# A helical minibinder on an enzyme's β-sheet

The starting design is a 68-residue minibinder that lays its first and third helices across a β-sheet of bacterial 2-C-methyl-D-erythritol 2,4-cyclodiphosphate synthase.

Target: MNSENLFVGIGFDSHRFKKGNGLILAGVFIPFDKSFDAHSDGDIVCHSIIDAILGALPIEFEYNNIGTIFPDNDPKFKNANSLELLNTVVTKISNEFLINNCDVIVVLQEPKLRDYLNDMISNLKRILKTERVNIKPKTGEFMGFIGNKEGAAAFSVISISKKRS

Starting design: GDDDDDDDDDFSDRLLFEILLSIARSAGGTVEDARRALQLFRDAFRSNDEEDFIAALRAFARDLLERR

A model of the two together, with the target as the first chain:
């Protein structure tokens, strides 16, 4: 494998909870008596993956930041959910890069994610166009607000390869 | 105190190792690279500064890629 064409990015996102009826993680609605306290759907999984992809891209790449991918005043993106935003990011890079793998660690006390993991992984595999997707839920008993059942965090690691041309 | 917090040890080692292992495997490194980083990061990891932690993880990934 030619390491000169390999890039790795790390992403992170976290939100506190507020009263609500569920979480959205990797585009999957998970019933819960709280929701993310965020201006968006608060999908920390999708947001951390976007952050990881942007961090992996070389500086000279045209779409290496949020502003170049989502132009100001484009109404197409104003109401998009986080999974749609992730799809846009992947589409913009897909002519030059392939996503090799996506590893996600989700840190939260509740709710349990076990029954939703397959749907979450399925969504990400479809968007990222790779079978190498893993999501590991962990409890964060001692991570401040997460340990107090007051929020959640996600870490994502993405590797990408530049396509040969 | 902090020295006797058994719960903190579980979280720090387990979560940190999983993150480091994911990075190492993605960057073409090995489990042993992750183990070495765990010992280094454990010593540096007393900071509550999230941005410094994330920057250190990115540097670890870059160091592995440059070694290749």
């Amino acid at each position: 494998m030619n390491s000169e064409n390999l890039f790795v990015g790390i992403g992170f996102d976290s939100h506190r909870f507020k009263k609500g009826n569920g979480l959205i993680l990797a585009g999957v609605f998970i019933p819960f008596d709280k929701s993310f306290d965020a201006h968006s759907d608060g999908d920390i999984v999708c947001h951390s993956i976007i952050d990881a992809i942007l961090g992996a891209l070389p500086i000279e790449f045209e779409y290496n930041n949020i502003g170049t991918i989502f132009p100001d005043n484009d109404p197409k993106f104003k109401n998009a959910n986080s999974l749609e935003l992730l799809n846009t990011v992947v589409t913009k890079i897909s002519n030059e890069f392939l996503i090799n793998n996506c590893d996600v660690i989700v840190v939260l006390q509740e709710p349990k994610l076990r029954d939703y993991l397959n749907d979450m992984i399925s969504n990400l595999k479809r968007i990222l166009k790779t079978e190498r997707v893993n999501i590991k839920p962990k409890t964060g008993e001692f991570m401040g607000f997460i340990g107090n059942k007051e929020g959640a965090a996600a870490f994502s690691v993405i590797s990408i390869s530049k396509k040969r041309s | 105190g902090d020295d006797d917090d058994d719960d903190d040890d579980d979280f720090s080692d387990r979560l940190l190792f999983e993150i480091l292992l994911s990075i190492a495997r993605s960057a073409g490194g090995t489990v042993e690279d992750a183990r070495r980083a765990l010992q280094l990061f454990r010593d540096a990891f007393r900071s509550n500064d999230e941005e410094d932690f994330i920057a250190a993880l990115r540097a670890f990934a870059r160091d592995l890629l440059e070694r290749r």

Helix 1 rests Leu15, Ile19 and Ile23 on a hydrophobic patch that includes the target's Ile10, Ile105, Val107, Phe155 and Val157. Beside them, the binder's Glu18, Ser22 and Ser26 meet a polar rim formed by target Lys136, Asp103 and Asn101. Helix 3 follows the target strand from Leu6 to Phe12.

All structures and binding outcomes here are computed predictions, not measurements. Each mutant is compared with its parent, the best design so far.

## Helix 1 and the sheet

What does Ile19Arg do in the middle of helix 1? It is predicted to diminish binding greatly. The parent's isoleucine lies against target Ile105 and Phe155, whereas the mutant cannot be placed reliably. A long, charged side chain probably pays too much to shed its water among such nonpolar neighbors.

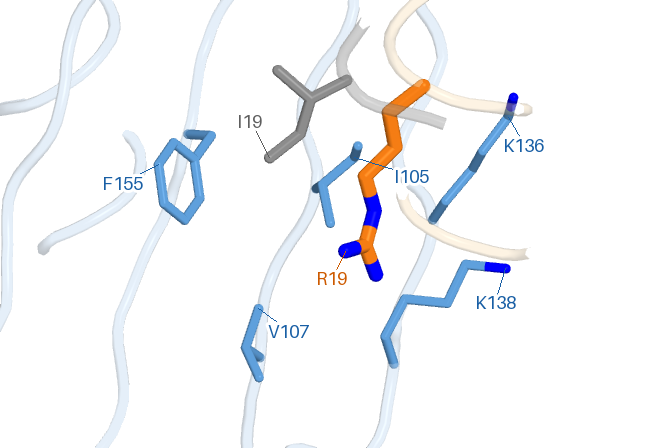
Ile19Arg laid onto the parent's pose near target Ile105 and Phe155, with the old side chain gray, the new one orange and target residues blue. These views use one predicted model apiece and draw its polar contacts as dashes; the text goes by what most predictions agree on, which may be fewer bonds.

How about Leu15Phe, one turn earlier? Predicted binding is reduced. The ring keeps leucine's contact with target Val107 but trades Met143 for Phe155, while the binder's Phe53 loses its own hold on that phenylalanine. The larger side chain may be competing for surface that helix 3 already covers.

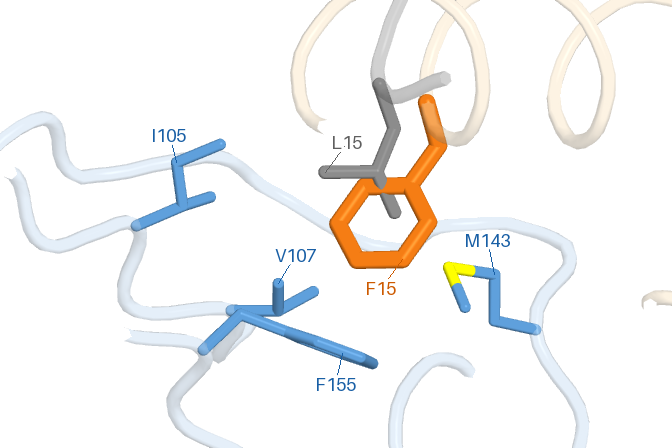
Leu15Phe with target Val107, Met143 and Phe155.

What follows from lengthening two neighbors with Ser22Met/Ile23Met? This mutant is inferior by the score. Met22 spreads over target Asp103, Ile105 and Val157 but gives up serine's hydrogen bond to the aspartate. Met23 keeps target Ile10 and loses Val157. Either replacement could be responsible.

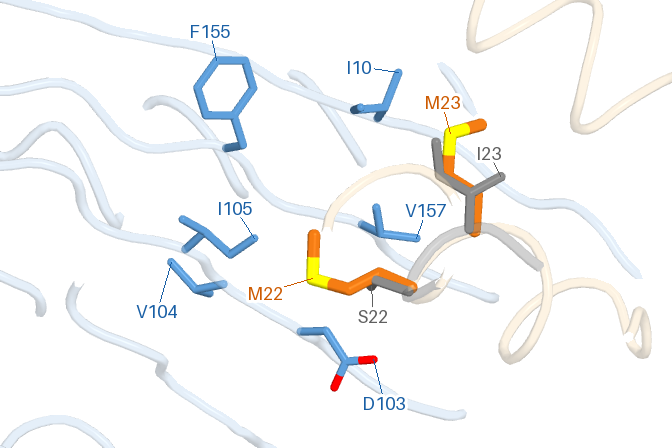
Ser22Met/Ile23Met with target Ile10, Asp103, Ile105 and Val157.

Farther along the helix, how does Ala27Leu fare? Predicted binding is sharply reduced. Alanine only grazes target Val8, and with leucine no dependable binding arrangement emerges. A light contact need not mean spare room, and this spot may fit only a small residue.

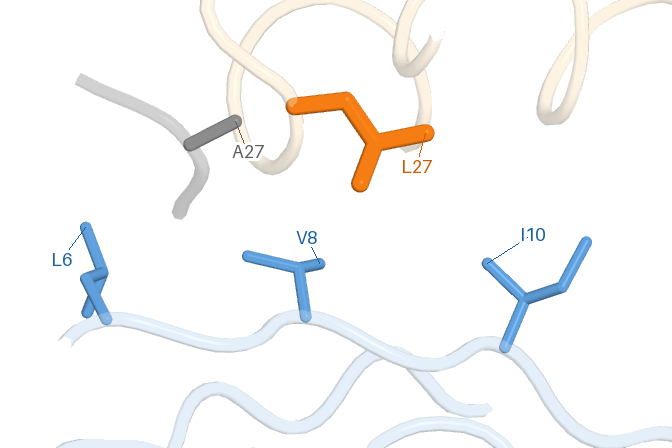
Ala27Leu with target Leu6, Val8 and Ile10.

## The face shared by helices 1 and 3

What if both helices change, through Leu15Met/Leu57Arg? The result is far inferior by the score. In the parent, Leu15 touches target Val107 and Met143, and Leu57 covers target Ile10. The mutant has no trustworthy placement. A charge against the nonpolar sheet is the likelier cause, although the pairing leaves that unproven.

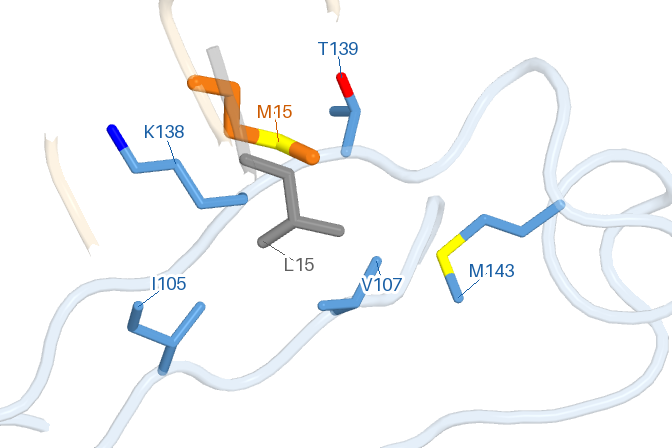
Leu15Met laid onto the parent's pose near target Val107 and Met143.

Does Ser22Lys make a difference? Predicted binding is essentially unchanged, so serine stays. Lysine loses the hydrogen bond to target Asp103, lies along that residue and Ile105, and brings its charge close to target Lys136. Added packing may roughly offset the lost bond and the repulsion.

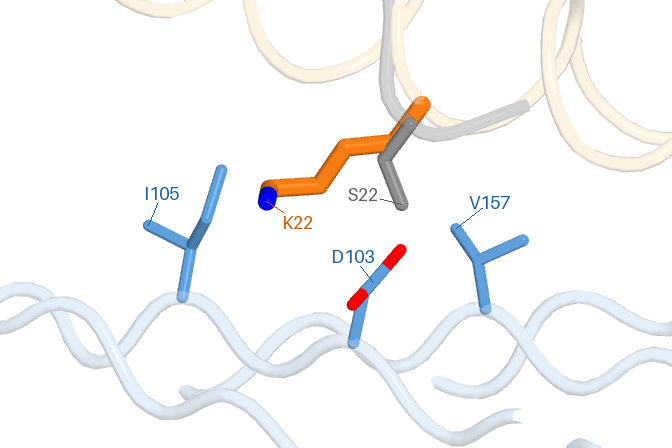
Ser22Lys with target Asp103, Ile105 and Val157.

What should we expect of Leu15Gln/Ile54Val? The pair is predicted to diminish binding. Gln15 leaves target Val107 and Met143 to hydrogen-bond with Thr139 and the Glu141 backbone in a target loop. The shorter Val54 keeps target Phe12 but loses Phe155. The binder shifts, gaining contact with target Phe142, while its Ser22 switches its hydrogen bond from target Asp103 to Lys136. The new bonds apparently do not repay the lost packing on the sheet.

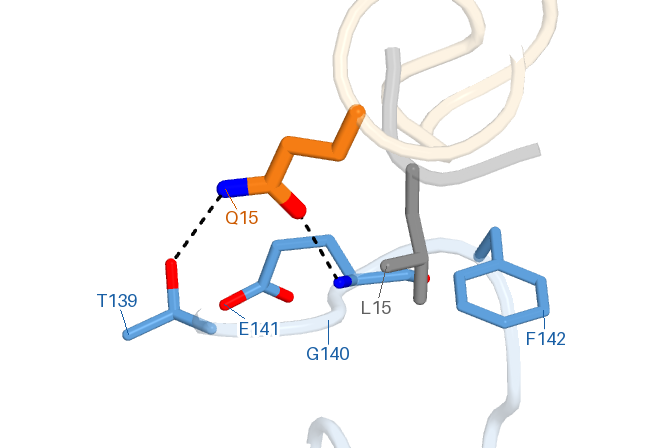
Leu15Gln near target Thr139 and Glu141, with the parent laid onto the new pose.

And Phe11Arg/Ile23Phe, which removes one ring and adds another? Predicted binding is greatly reduced. The parent sets Phe11 on target Gly140 and Ile23 between target Ile10 and Val157, but where the mutant sits is uncertain. Losing a flat surface against the loop, crowding the sheet, or both could explain this.

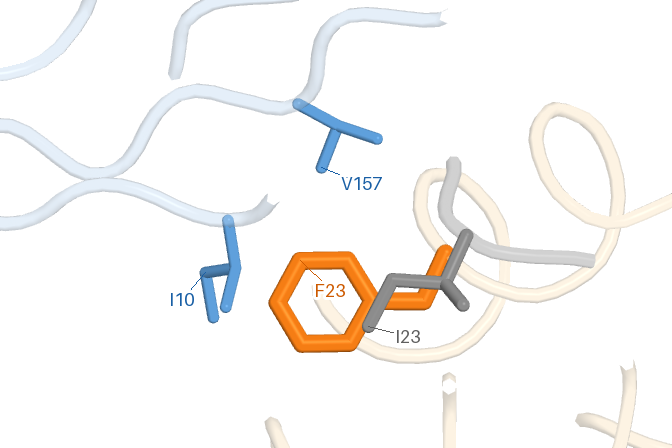
Ile23Phe with target Ile10 and Val157.

Where does Asp8Lys/Ile54Met take us? It is predicted to boost binding, and this mutant becomes the parent. Asp8 hardly reaches target Phe142, whereas Lys8 forms a salt bridge with target Glu141. Met54 retains target Phe12 and Phe155 and adds Ile10, plausibly because it is longer and more flexible than isoleucine. The binder's Phe11 also gains target Lys138 and Thr139. Neither replacement can take sole credit.

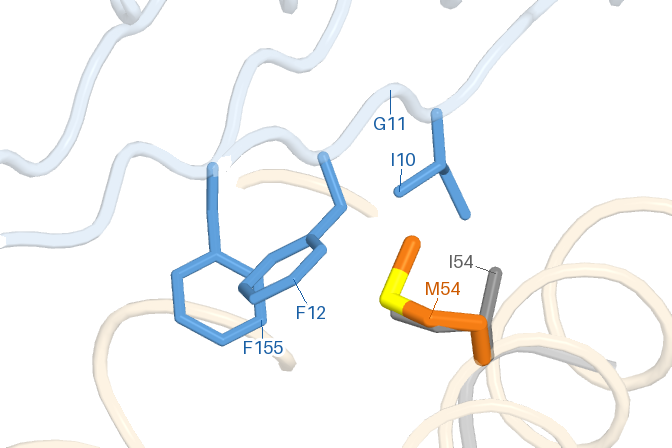
Ile54Met with target Ile10, Phe12 and Phe155.

How does this parent respond to Leu15Asp/Met54Gln? The mutant is far inferior by the score. Leu15 here touches target Val107, Lys138 and Phe142, and Met54 touches target Ile10, Phe12 and Phe155. With both replaced, no convincing complex is found. Glutamine is about methionine's size and aspartate near leucine's, so polarity at largely hydrophobic sites is the probable trouble.

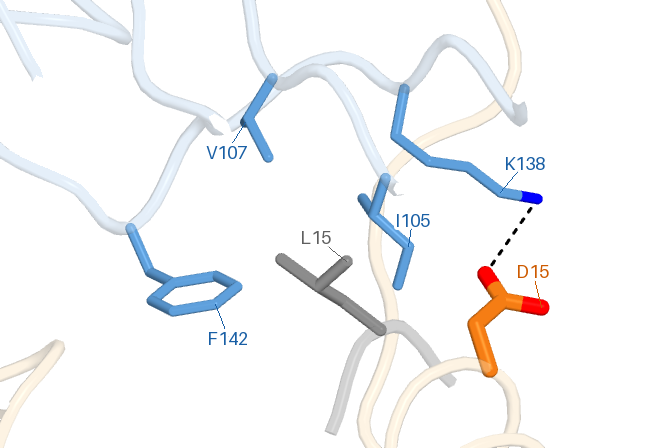
Leu15Asp with target Val107, Lys138 and Phe142.

What happens with Glu50Met, early in helix 3? Predicted binding is improved, and the replacement is carried forward. Glutamate leans on target Phe12, while methionine reaches both Phe12 and Phe142. An uncharged, pliable chain likely suits these aromatic rings better than a carboxylate does. Nearby, the binder's Met54 picks up target Gly11.

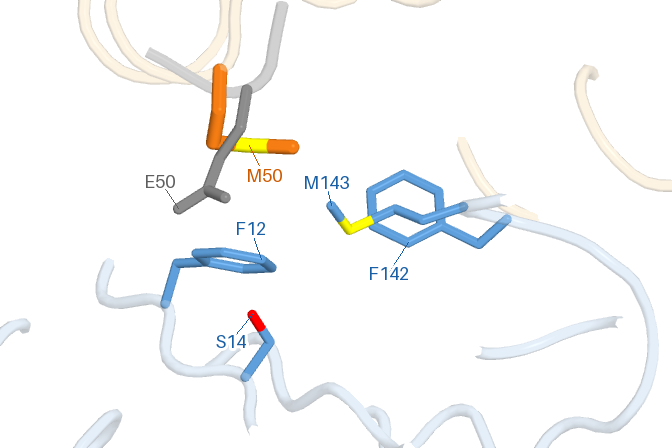
Glu50Met with target Phe12 and Phe142.

## The polar rim

What comes of exchanging one polar residue for another in Ser26Gln? The mutant is superior by the score and becomes the parent. Serine touches target Val8 and hydrogen-bonds to Asn101. Glutamine leaves Val8, keeps the bond, and adds bonds to the target's Asp103 and Ser159 and to the backbone of its Val157 and Ser159. Its amide both donates and accepts hydrogen bonds, and its length seems to bring these partners within reach.

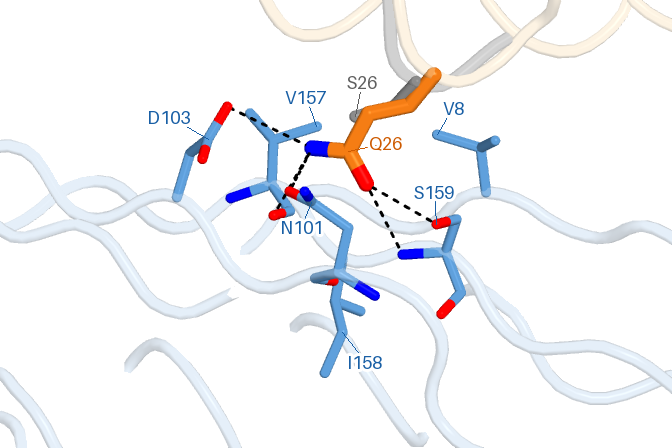
Ser26Gln with target Asn101, Asp103, Val157 and Ser159.

Does length matter in Glu18Asp? Predicted binding is about the same, and glutamate is retained. Glu18 forms salt bridges with target Lys136 and Lys138, while the shorter aspartate pairs only with Lys138 and nestles against it. That pairing appears sufficient, perhaps helped by small adjustments around the binder's Phe11 and Leu15.

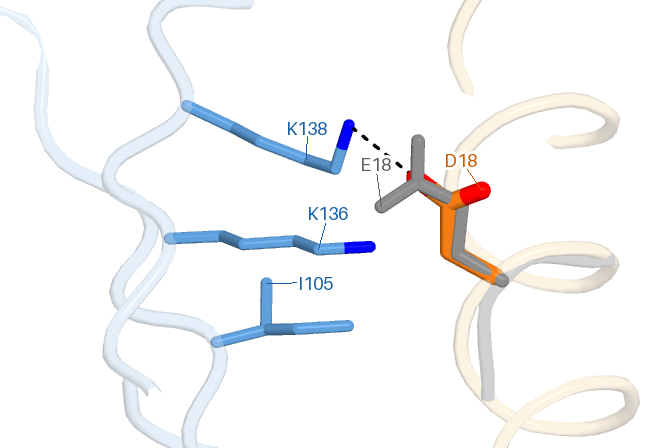
Glu18Asp with target Lys136 and Lys138.

What about reversing a charge with Lys8Glu? This leaves predicted binding practically unchanged, and the parent stands. In this parent Lys8 only brushes target Glu141 and Phe142, and Glu8 sits near the like charge of Glu141 at no evident cost. The earlier salt bridge therefore looks dispensable, hinting that Met54 is the more useful half of Asp8Lys/Ile54Met.

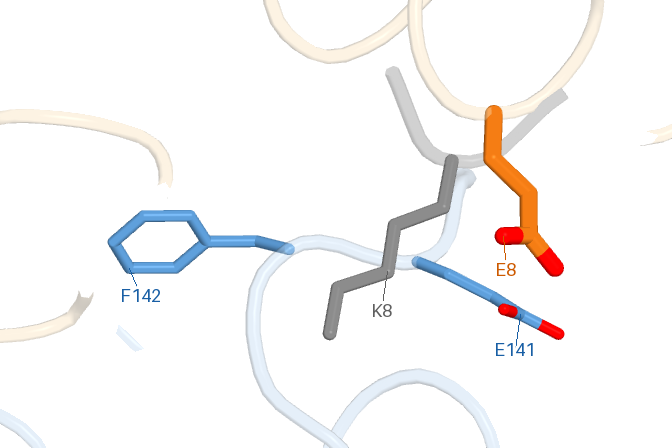
Lys8Glu with target Glu141 and Phe142.

## The nonpolar stripe of helix 1

How do two isomers compare in Ile19Leu? They are about level by the score, so isoleucine remains. Leucine keeps the contact with target Phe155 and adds Ile105. Set beside the arginine mutant, this suggests that position 19 depends more on hydrophobic character than on exact branching.

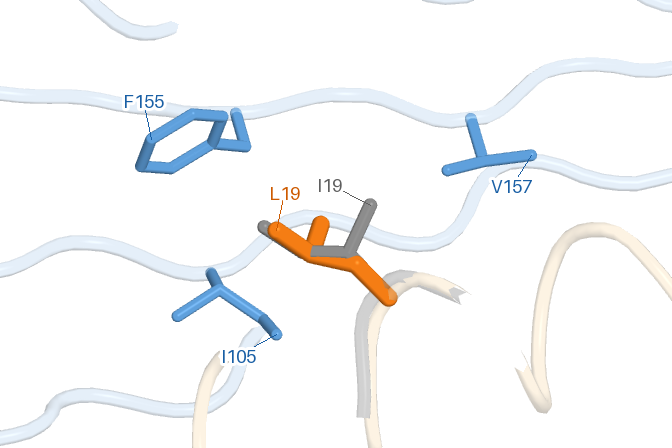
Ile19Leu with target Ile105 and Phe155.

What does Leu15Phe/Ser22Ala bring? Predicted binding is reduced. Phe15 keeps leucine's contacts with target Ile105, Val107 and Phe142 and adds Phe155, but the binder's Phe11 loses target Val107 and its Leu65 loses target Phe7. Ala22 still touches target Asp103 and Val157, without the hydrogen bond. Either replacement may contribute, though the result agrees with that of Leu15Phe alone.

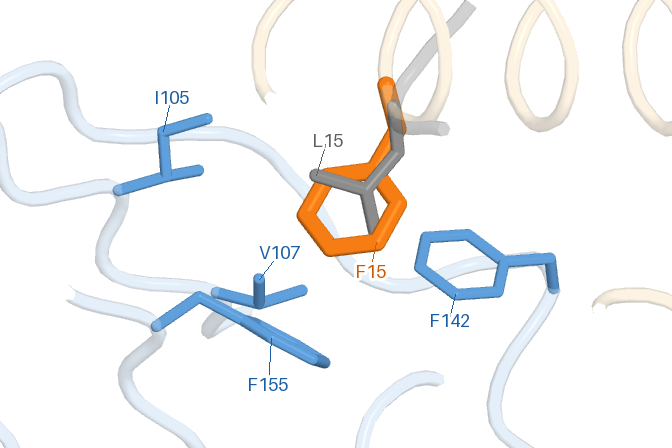
Leu15Phe with target Ile105, Val107, Phe142 and Phe155.

## The whole interface

The best design carries Asp8Lys/Ser26Gln/Glu50Met/Ile54Met, and its predicted binding is greatly improved over the start, with a confidently modelled interface.

Final design: GDDDDDDKDDFSDRLLFEILLSIARQAGGTVEDARRALQLFRDAFRSNDMEDFMAALRAFARDLLERR

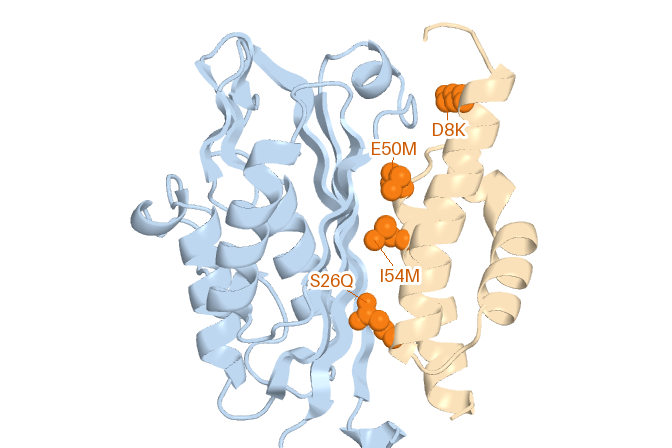
The final complex, with the target pale blue, the binder pale orange and side chains that differ from the start as orange spheres.

So what does this target want? The predictions favor a broad nonpolar face. On helix 1, Phe11 covers the target loop around Gly140, while medium-sized aliphatic residues at 15, 19 and 23 cover the sheet. On helix 3, methionines at 50 and 54 settle against target Phe12 and Phe155, with the binder's Phe53, Ala61 and Leu65 extending the contact.

Around that face, they favor polar groups that reach their partners, notably glutamine at binder position 26. An acid at 18 meets the target's lysines, Ser22 bonds to target Asp103, and Arg58, never varied, pairs with target Asp51. Binder position 8 accepts either charge.

They disfavor charged or polar residues within the nonpolar face, an aromatic ring at 15 and added bulk at 27. Extra contacts appear to be of little use when they cost a neighboring side chain its place on the sheet.